# Side-chain swaps in a nanobody against a DUF2442 protein

The starting design is a 125-residue nanobody modelled against a DUF2442 domain-containing protein from Pseudomonadota. All structures and outcomes here come from computation, not measurement.

Target sequence: MIKIANAESLHDRTIRLEFSDGTTGDYDLRPLIARGTEMVKPLEDMEFFQQFFLELGALCWPNGFELSGGGIQRRLREQGMLRPLDQVA

Starting nanobody: DVQLVESGGGLVQPGGSLRLSCAASGFTSNINFLGWFRQAPGKEREFIGAIIWSTGRTYYADSEQGRFTISRDNSKNTLYLQMNSLRPEDTAVYYCAKNRGIYVTIRDVNSYGYWGQGTLVTVSS

The predicted pose of the binder on its target:
């Protein structure tokens, strides 16, 4: 099972993610937020957006909205935006 | 300035109950997670559970679901841990903790940078 191991805000609505298999990617949530569903509308507020956290490998927000690590990784891979983590000793 | 002070520890018989308190201050405008951890002799600190202060949403370790309940009193800035059906293996120093930075993995001890001094719970006949 793919899990998010680390998440950091980069800019605007983009989060840098590291996954349990050592891959990384910069996930842009603007398209998702633009769909305007009830659970994602609070993410329009930058202060609330910045309150993301990790729980059991998922990307989560205080209102209960969450995205699976595997789902995000698959999207990044399909976009050609997933890269291996550099493992120099 | 973050300050965390645990209280309520003590000696209790197996099967008993105990409520721990954590007086907390120094909350930020960013997300505030408060968590309970414990450390038994010779063991690493073990995550018990945490609460998102702003919403009251709680998260628990799988091993402790059902016996321990985390709550808060927002007006008194106090976090609680209600422990029921205590067993000798629950003997440990119990710590209140708060996230240090804004990038939080809720179950990871390394996300917590502010710690109280701990309160000892001894479960023994």
């Amino acid at each position: 099972m793919i899990k998010i191991a680390n998440a950091e805000s980069l800019h605007d609505r983009t989060i840098r993610l590291e996954f349990s298999d050592g891959t990384t990617g910069d996930y842009d949530l603007r398209p998702l937020i633009a769909r305007g569903t009830e659970m994602v509308k609070p993410l329009e507020d930058m202060e609330f957006f910045q309150q993301f956290f990790l729980e059991l490998g998922a990307l989560c927000w205080p209102n209960g909205f969450e995205l699976s690590g595997g789902g995000i990784q698959r999207r990044l891979r399909e976009q050609g935006m997933l890269r291996p983590l550099d493992q120099v000793a | 300035d973050v300050q965390l002070v645990e209280s309520g520890g003590g000696l209790v018989q197996p099967g008993g109950s105990l409520r721990l308190s954590c007086a907390a201050s120094g909350f930020t405008s960013n997300i505030n997670f408060l968590g309970w951890f414990r450390q038994a002799p010779g063991k690493e600190r073990e995550f018990i559970g945490a609460i998102i202060w702003s919403t009251g949403r709680t998260y628990y370790a799988d091993s402790e679901q059902g016996r321990f309940t985390i709550s808060r009193d927002n007006s008194k800035n106090t976090l609680y841990l209600q422990m029921n059906s205590l067993r000798p293996e629950d003997t440990a120093v119990y710590y209140c903790a708060k996230n240090r930075g804004i990038y939080v993995t809720i179950r990871d001890v390394n996300s917590y940078g502010y710690w109280g001094q701990g309160t000892l719970v001894t479960v023994s006949s």

Residues are numbered sequentially along each chain, without an antibody numbering scheme. The binder's CDR3 lies along a target strand, where V104 and I106 form backbone hydrogen bonds with target L54. Binder I31 and F33 in CDR1, with I52 and Y59 in CDR2, surround target F53. On the flanks, binder Y103 reaches target E8, S9 and F52, while binder R107 forms a salt bridge with target E55.

Each variant is made from the running best, initially this design, and compared with it.

## 1. F33M, T55L and I106M

Together, F33M, T55L and I106M give a poorer predicted binder, so the starting design stays. The original residues touch target F53, P62 and E55, respectively. The variant cannot be placed reliably, leaving its contacts unknown. Flexible methionines may fit less snugly than a ring and a branched side chain, but no single swap can be blamed.

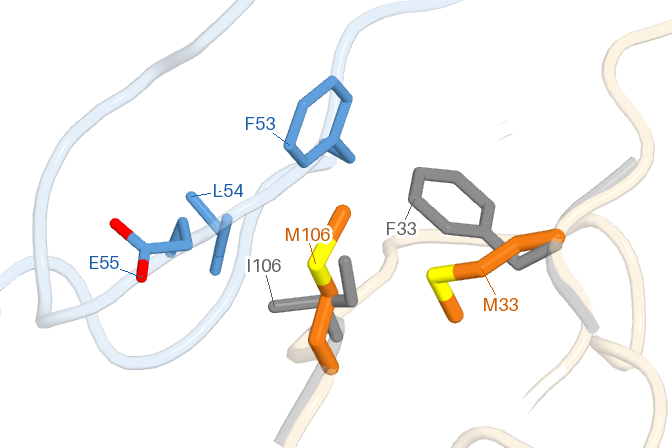
I106M and F33M are overlaid on the earlier pose, with old side chains gray, new ones orange, and target F53, L54 and E55 blue. Throughout, dashed lines are the polar contacts of just the one model drawn; the text goes by what most predictions agree on, which may be fewer bonds.

## 2. Y59H

With Y59H, predicted binding is essentially unchanged, and the swap is not kept. The smaller histidine gives up tyrosine's packing against target F53 and E55, and binder Y103 loses target E8 and S9. New contacts elsewhere may compensate, including a hydrogen bond from binder S54 to target Q51.

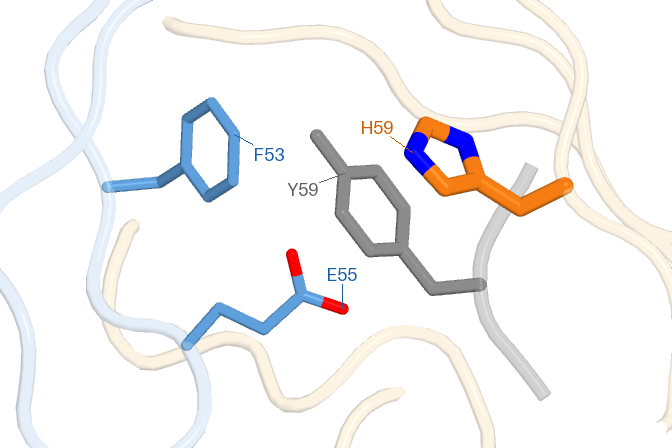
Y59H is shown beside target F53 and E55.

## 3. Y103H

Y103H comes out about level in the prediction, so tyrosine stays. Histidine still touches target F52 but trades E8 and S9 for Q50, hydrogen bonding to the backbone there instead of at S9. One polar attachment apparently substitutes for another.

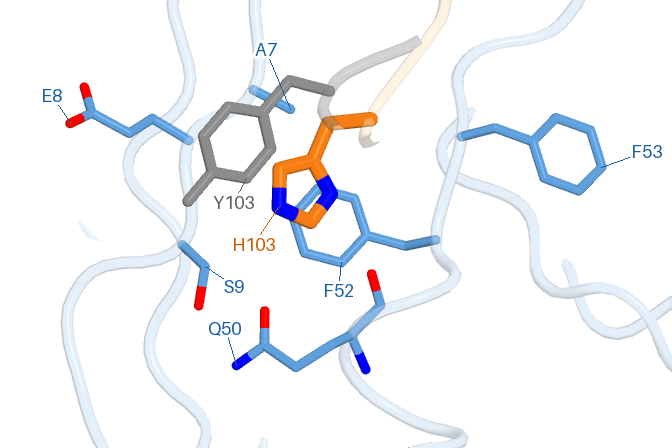
Y103H is shown among target E8, S9, Q50 and F52.

## 4. I52N

I52N is predicted to destabilize the complex and is dropped. The binder's isoleucine rests against target F53 and P62, whereas the variant has no dependable pose. Asparagine probably suits these nonpolar surfaces poorly, because burying an amide without hydrogen-bond partners is costly.

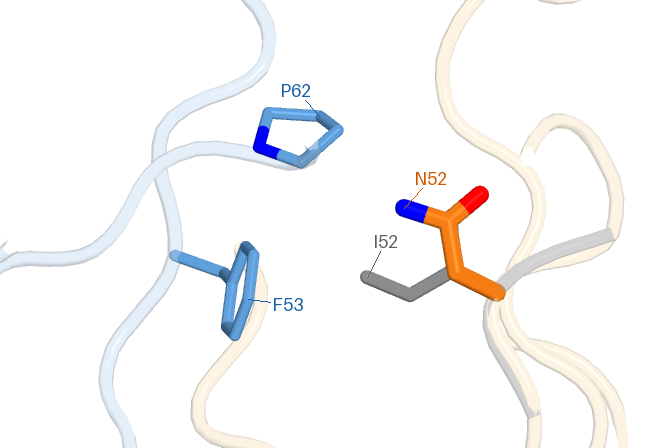
I52N is overlaid on the earlier pose beside target F53 and P62.

## 5. Y59F

Y59F gives a better predicted binder and becomes the running best. The swap removes only a hydroxyl from this CDR2 ring. Tyrosine lies against target F53 and E55, yet phenylalanine makes no consistent contact in this model, so the contacts do not explain the gain.

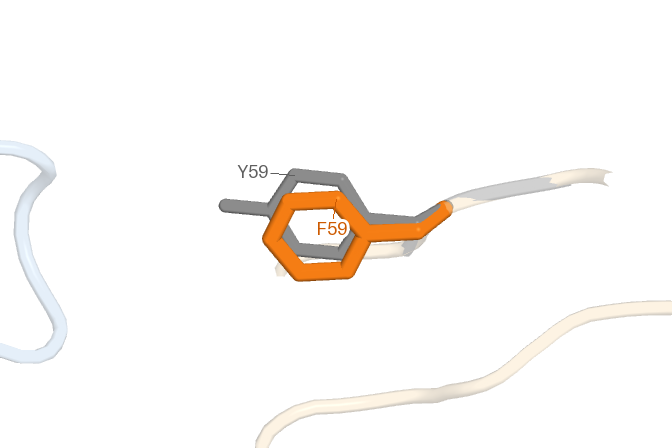
Y59F is shown with the two binders overlaid and no target residue near enough to draw.

## 6. I52L, T105Y and I106M

With I52L, T105Y and I106M, predicted binding is much weaker, and none is kept. In the running best, binder I52 touches target F53 and P62, binder I106 touches target E55, and binder T105 has no regular partner. The variant's placement is uncertain. All three swaps remove β-branching, which favors extended backbones, so strand pairing may suffer, although their effects cannot be separated.

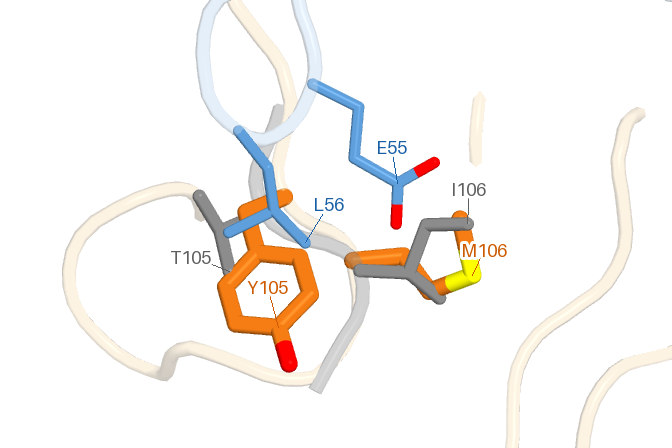
I106M and T105Y are overlaid on the earlier pose near target E55 and L56.

## 7. I31A and V104Y

The pair I31A and V104Y comes out far behind in the prediction and is discarded. Beforehand, binder I31 lies against target Q51 and P62, and binder V104 pairs with the backbone of target L54. No trustworthy pose emerges afterward. Alanine may leave a gap, tyrosine may crowd the paired strands, or both.

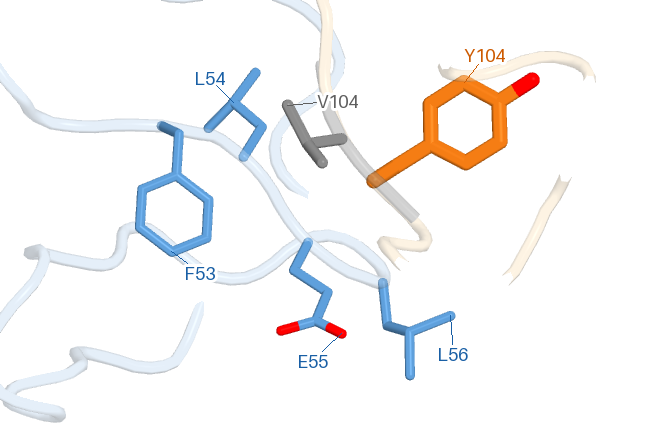
V104Y is overlaid on the earlier pose along target F53, L54, E55 and L56.

## 8. S29R, I31P and V104I

With S29R, I31P and V104I, predicted binding is improved, and all three enter the running best. Binder position 29 has no lasting contact before or after. Proline keeps target Q51 but loses P62, and isoleucine preserves the backbone bond to target L54.

Elsewhere, binder N30, Y103 and I106 gain contacts with target Q51, Q50 and F53, respectively. Proline may help by restricting the shape of CDR1, but this variant does not isolate it.

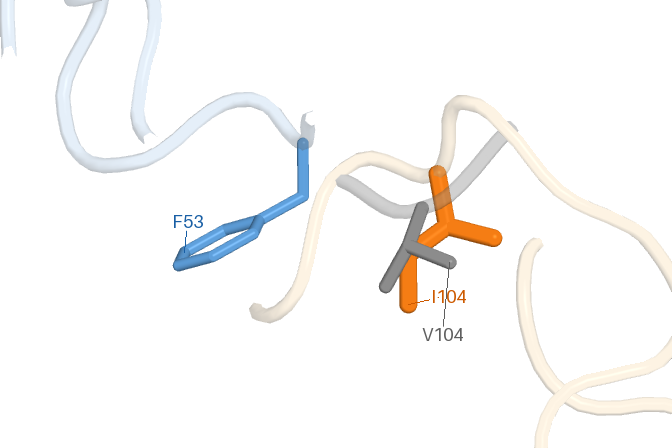
V104I is shown beside target F53 with the two binders overlaid.

## 9. P31Y and T105W

Combining P31Y and T105W yields a far poorer predicted binder, so the running best stands. Binder P31 and T105 sit against target Q51 and L54, respectively, and the variant finds no convincing position. Two large aromatics may exceed the room available, though either could be responsible.

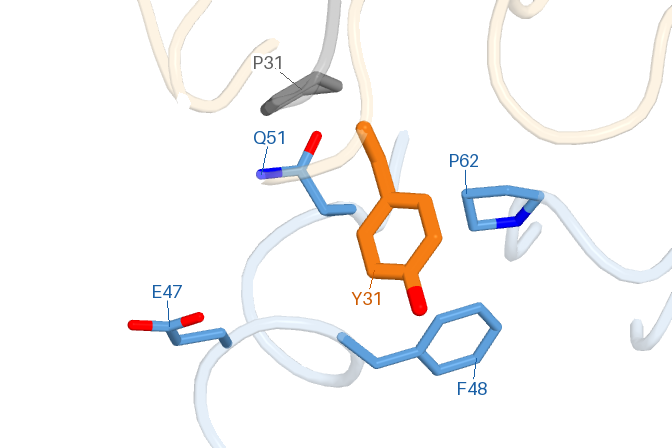
P31Y is shown with target E47, F48, Q51 and P62.

## 10. R29S

R29S leaves predicted binding about the same and is not adopted. Neither side chain engages the target consistently, which suggests that arginine contributes little to the gain in variant 8.

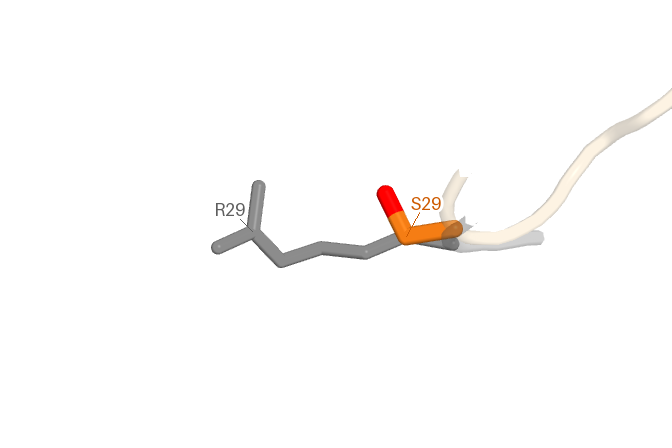
R29S is shown with no target residue close enough to draw.

## 11. Y103F and I104P

Y103F with I104P is predicted to destabilize the complex greatly, and both are dropped. In the running best, binder Y103 hydrogen bonds to target Q50 and also touches E8, S9 and F52, while binder I104 pairs with target L54. The variant cannot be positioned with confidence. Phenylalanine lacks the hydroxyl, and proline lacks a backbone NH and fits strands poorly, so either attachment could be lost.

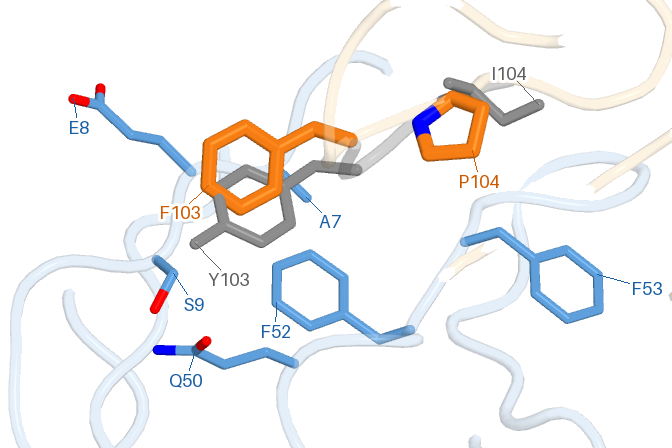
Y103F and I104P are shown near target E8, S9, Q50, F52 and F53.

## 12. Y103N

Y103N comes out ahead in the prediction and joins the running best. Asparagine gives up target Q50 and F52, keeps E8, and hydrogen bonds to the backbone of S9. A compact amide may suit this polar spot better than a ring. The starting tyrosine also bonds to that backbone, so the bond alone is unlikely to explain the gain.

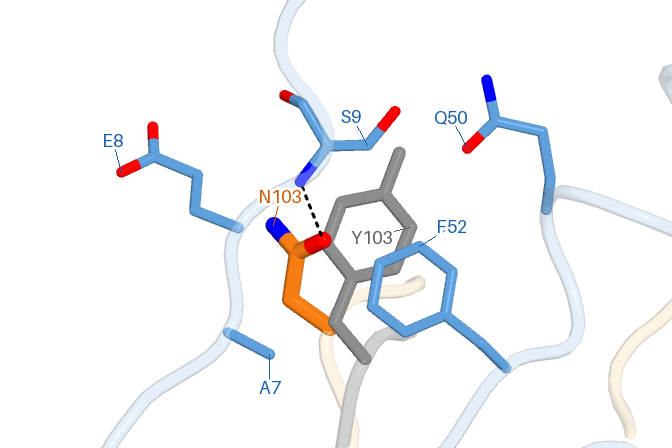
Y103N is shown among target A7, E8, S9, Q50 and F52.

## 13. R29S and I104V

With R29S and I104V, predicted binding is stronger, and both are carried forward. Binder position 29 still has no stable partner. Valine, like isoleucine, touches target F53 and bonds to the backbone of L54, so the contacts offer no explanation. The neutral result of variant 10 points toward valine, although that comparison has a different residue at binder position 103.

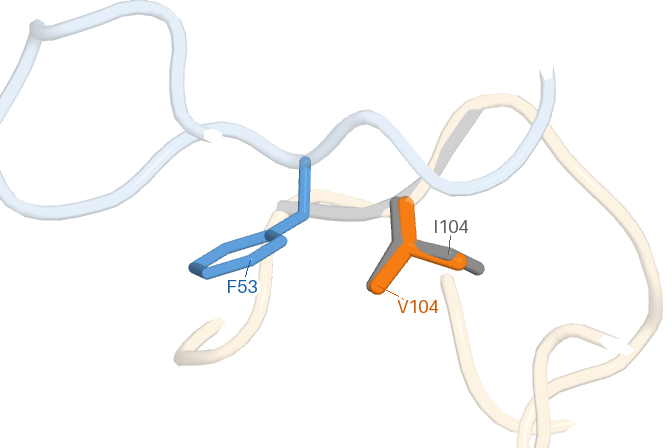
I104V is shown beside target F53.

## 14. R107A

After R107A, predicted binding is practically unchanged, and arginine is retained. Alanine loses the salt bridge to target E55 and the packing against E55 and L56. The charge pair may add little because forming it costs both partners favorable interactions with water.

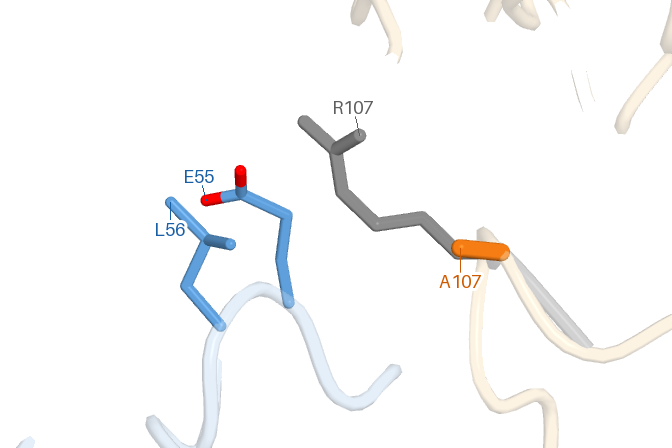
R107A is shown next to target E55 and L56.

## 15. P31N and I106F

When P31N accompanies I106F, predicted binding is sharply reduced, and neither is kept. Binder P31 touches target Q51, while binder I106 lies against target F53 and E55 and pairs with L54. The new arrangement is too uncertain to interpret. Asparagine might loosen CDR1, or phenylalanine might push the strands apart.

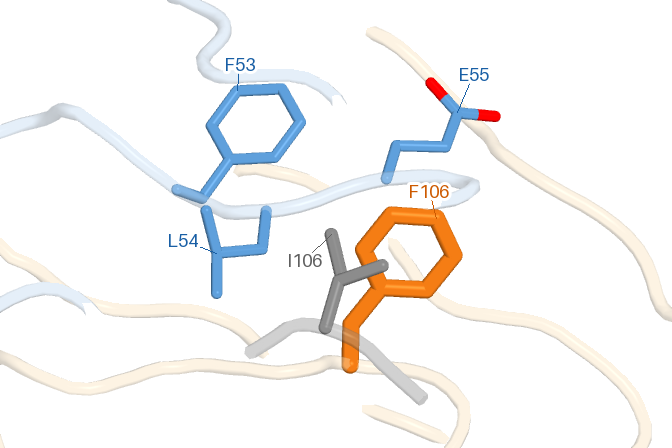
I106F is shown against target F53, L54 and E55.

## 16. F33L

F33L alone makes a much poorer predicted binder and is not retained. The CDR1 phenylalanine rests on target F53, whereas leucine holds no consistent contact. A new salt bridge between binder R57 and target E66 does not make up the difference. Since leucine is also hydrophobic, the ring's reach and flat face probably matter.

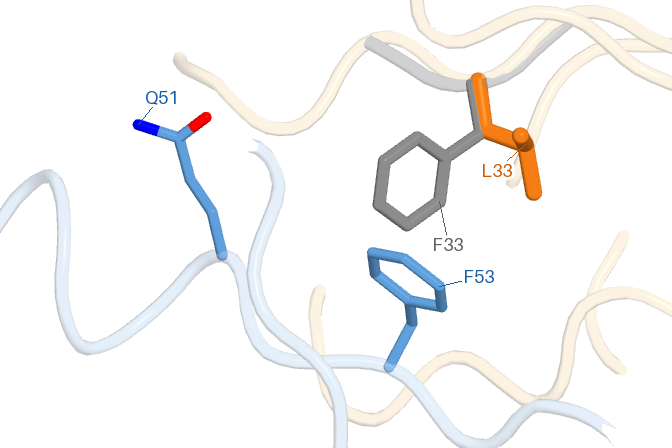
F33L is shown near target Q51 and F53.

## What this target wants from a binder

Variant 13 is the best overall and comes out far ahead of the start in the prediction, with a confidently modelled interface. Its net swaps are I31P, Y59F and Y103N.

Final nanobody: DVQLVESGGGLVQPGGSLRLSCAASGFTSNPNFLGWFRQAPGKEREFIGAIIWSTGRTFYADSEQGRFTISRDNSKNTLYLQMNSLRPEDTAVYYCAKNRGINVTIRDVNSYGYWGQGTLVTVSS

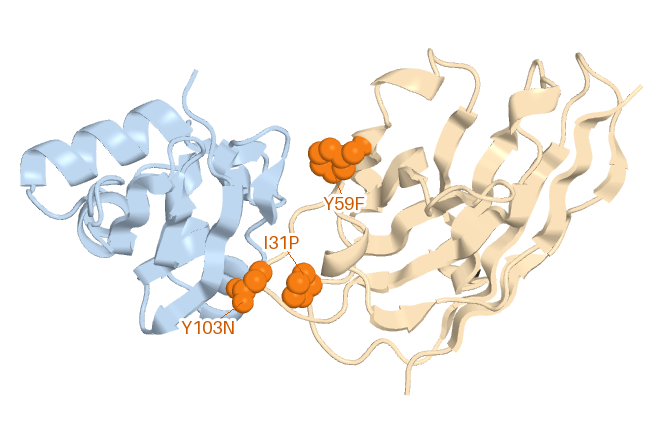
The final complex is shown with the target pale blue, the binder pale orange, and side chains that differ from the start as orange spheres.

The predictions favor a nonpolar cluster around target F53, with an aromatic ring at binder position 33 and a hydrophobic side chain such as isoleucine at 52. At binder position 59 they prefer phenylalanine to tyrosine or histidine, and in the final model it touches target F53 and E55. They also favor a β-branched CDR3 stretch of V104, T105 and I106, whose outer residues pair with the backbone of target L54.

At the edges, the preferred binder has asparagine at 103, bonded to the backbone of target S9, and proline at 31 against target Q51, although proline is never tested alone. Arginine at binder position 29 or 107 makes little predicted difference.

The clearest swaps to avoid are leucine at binder position 33 and polar asparagine at 52. Bulky aromatics at binder positions 31 and 104 to 106, methionine at 106 and proline at 104 also appear unfavorable, though that evidence comes only from combined swaps.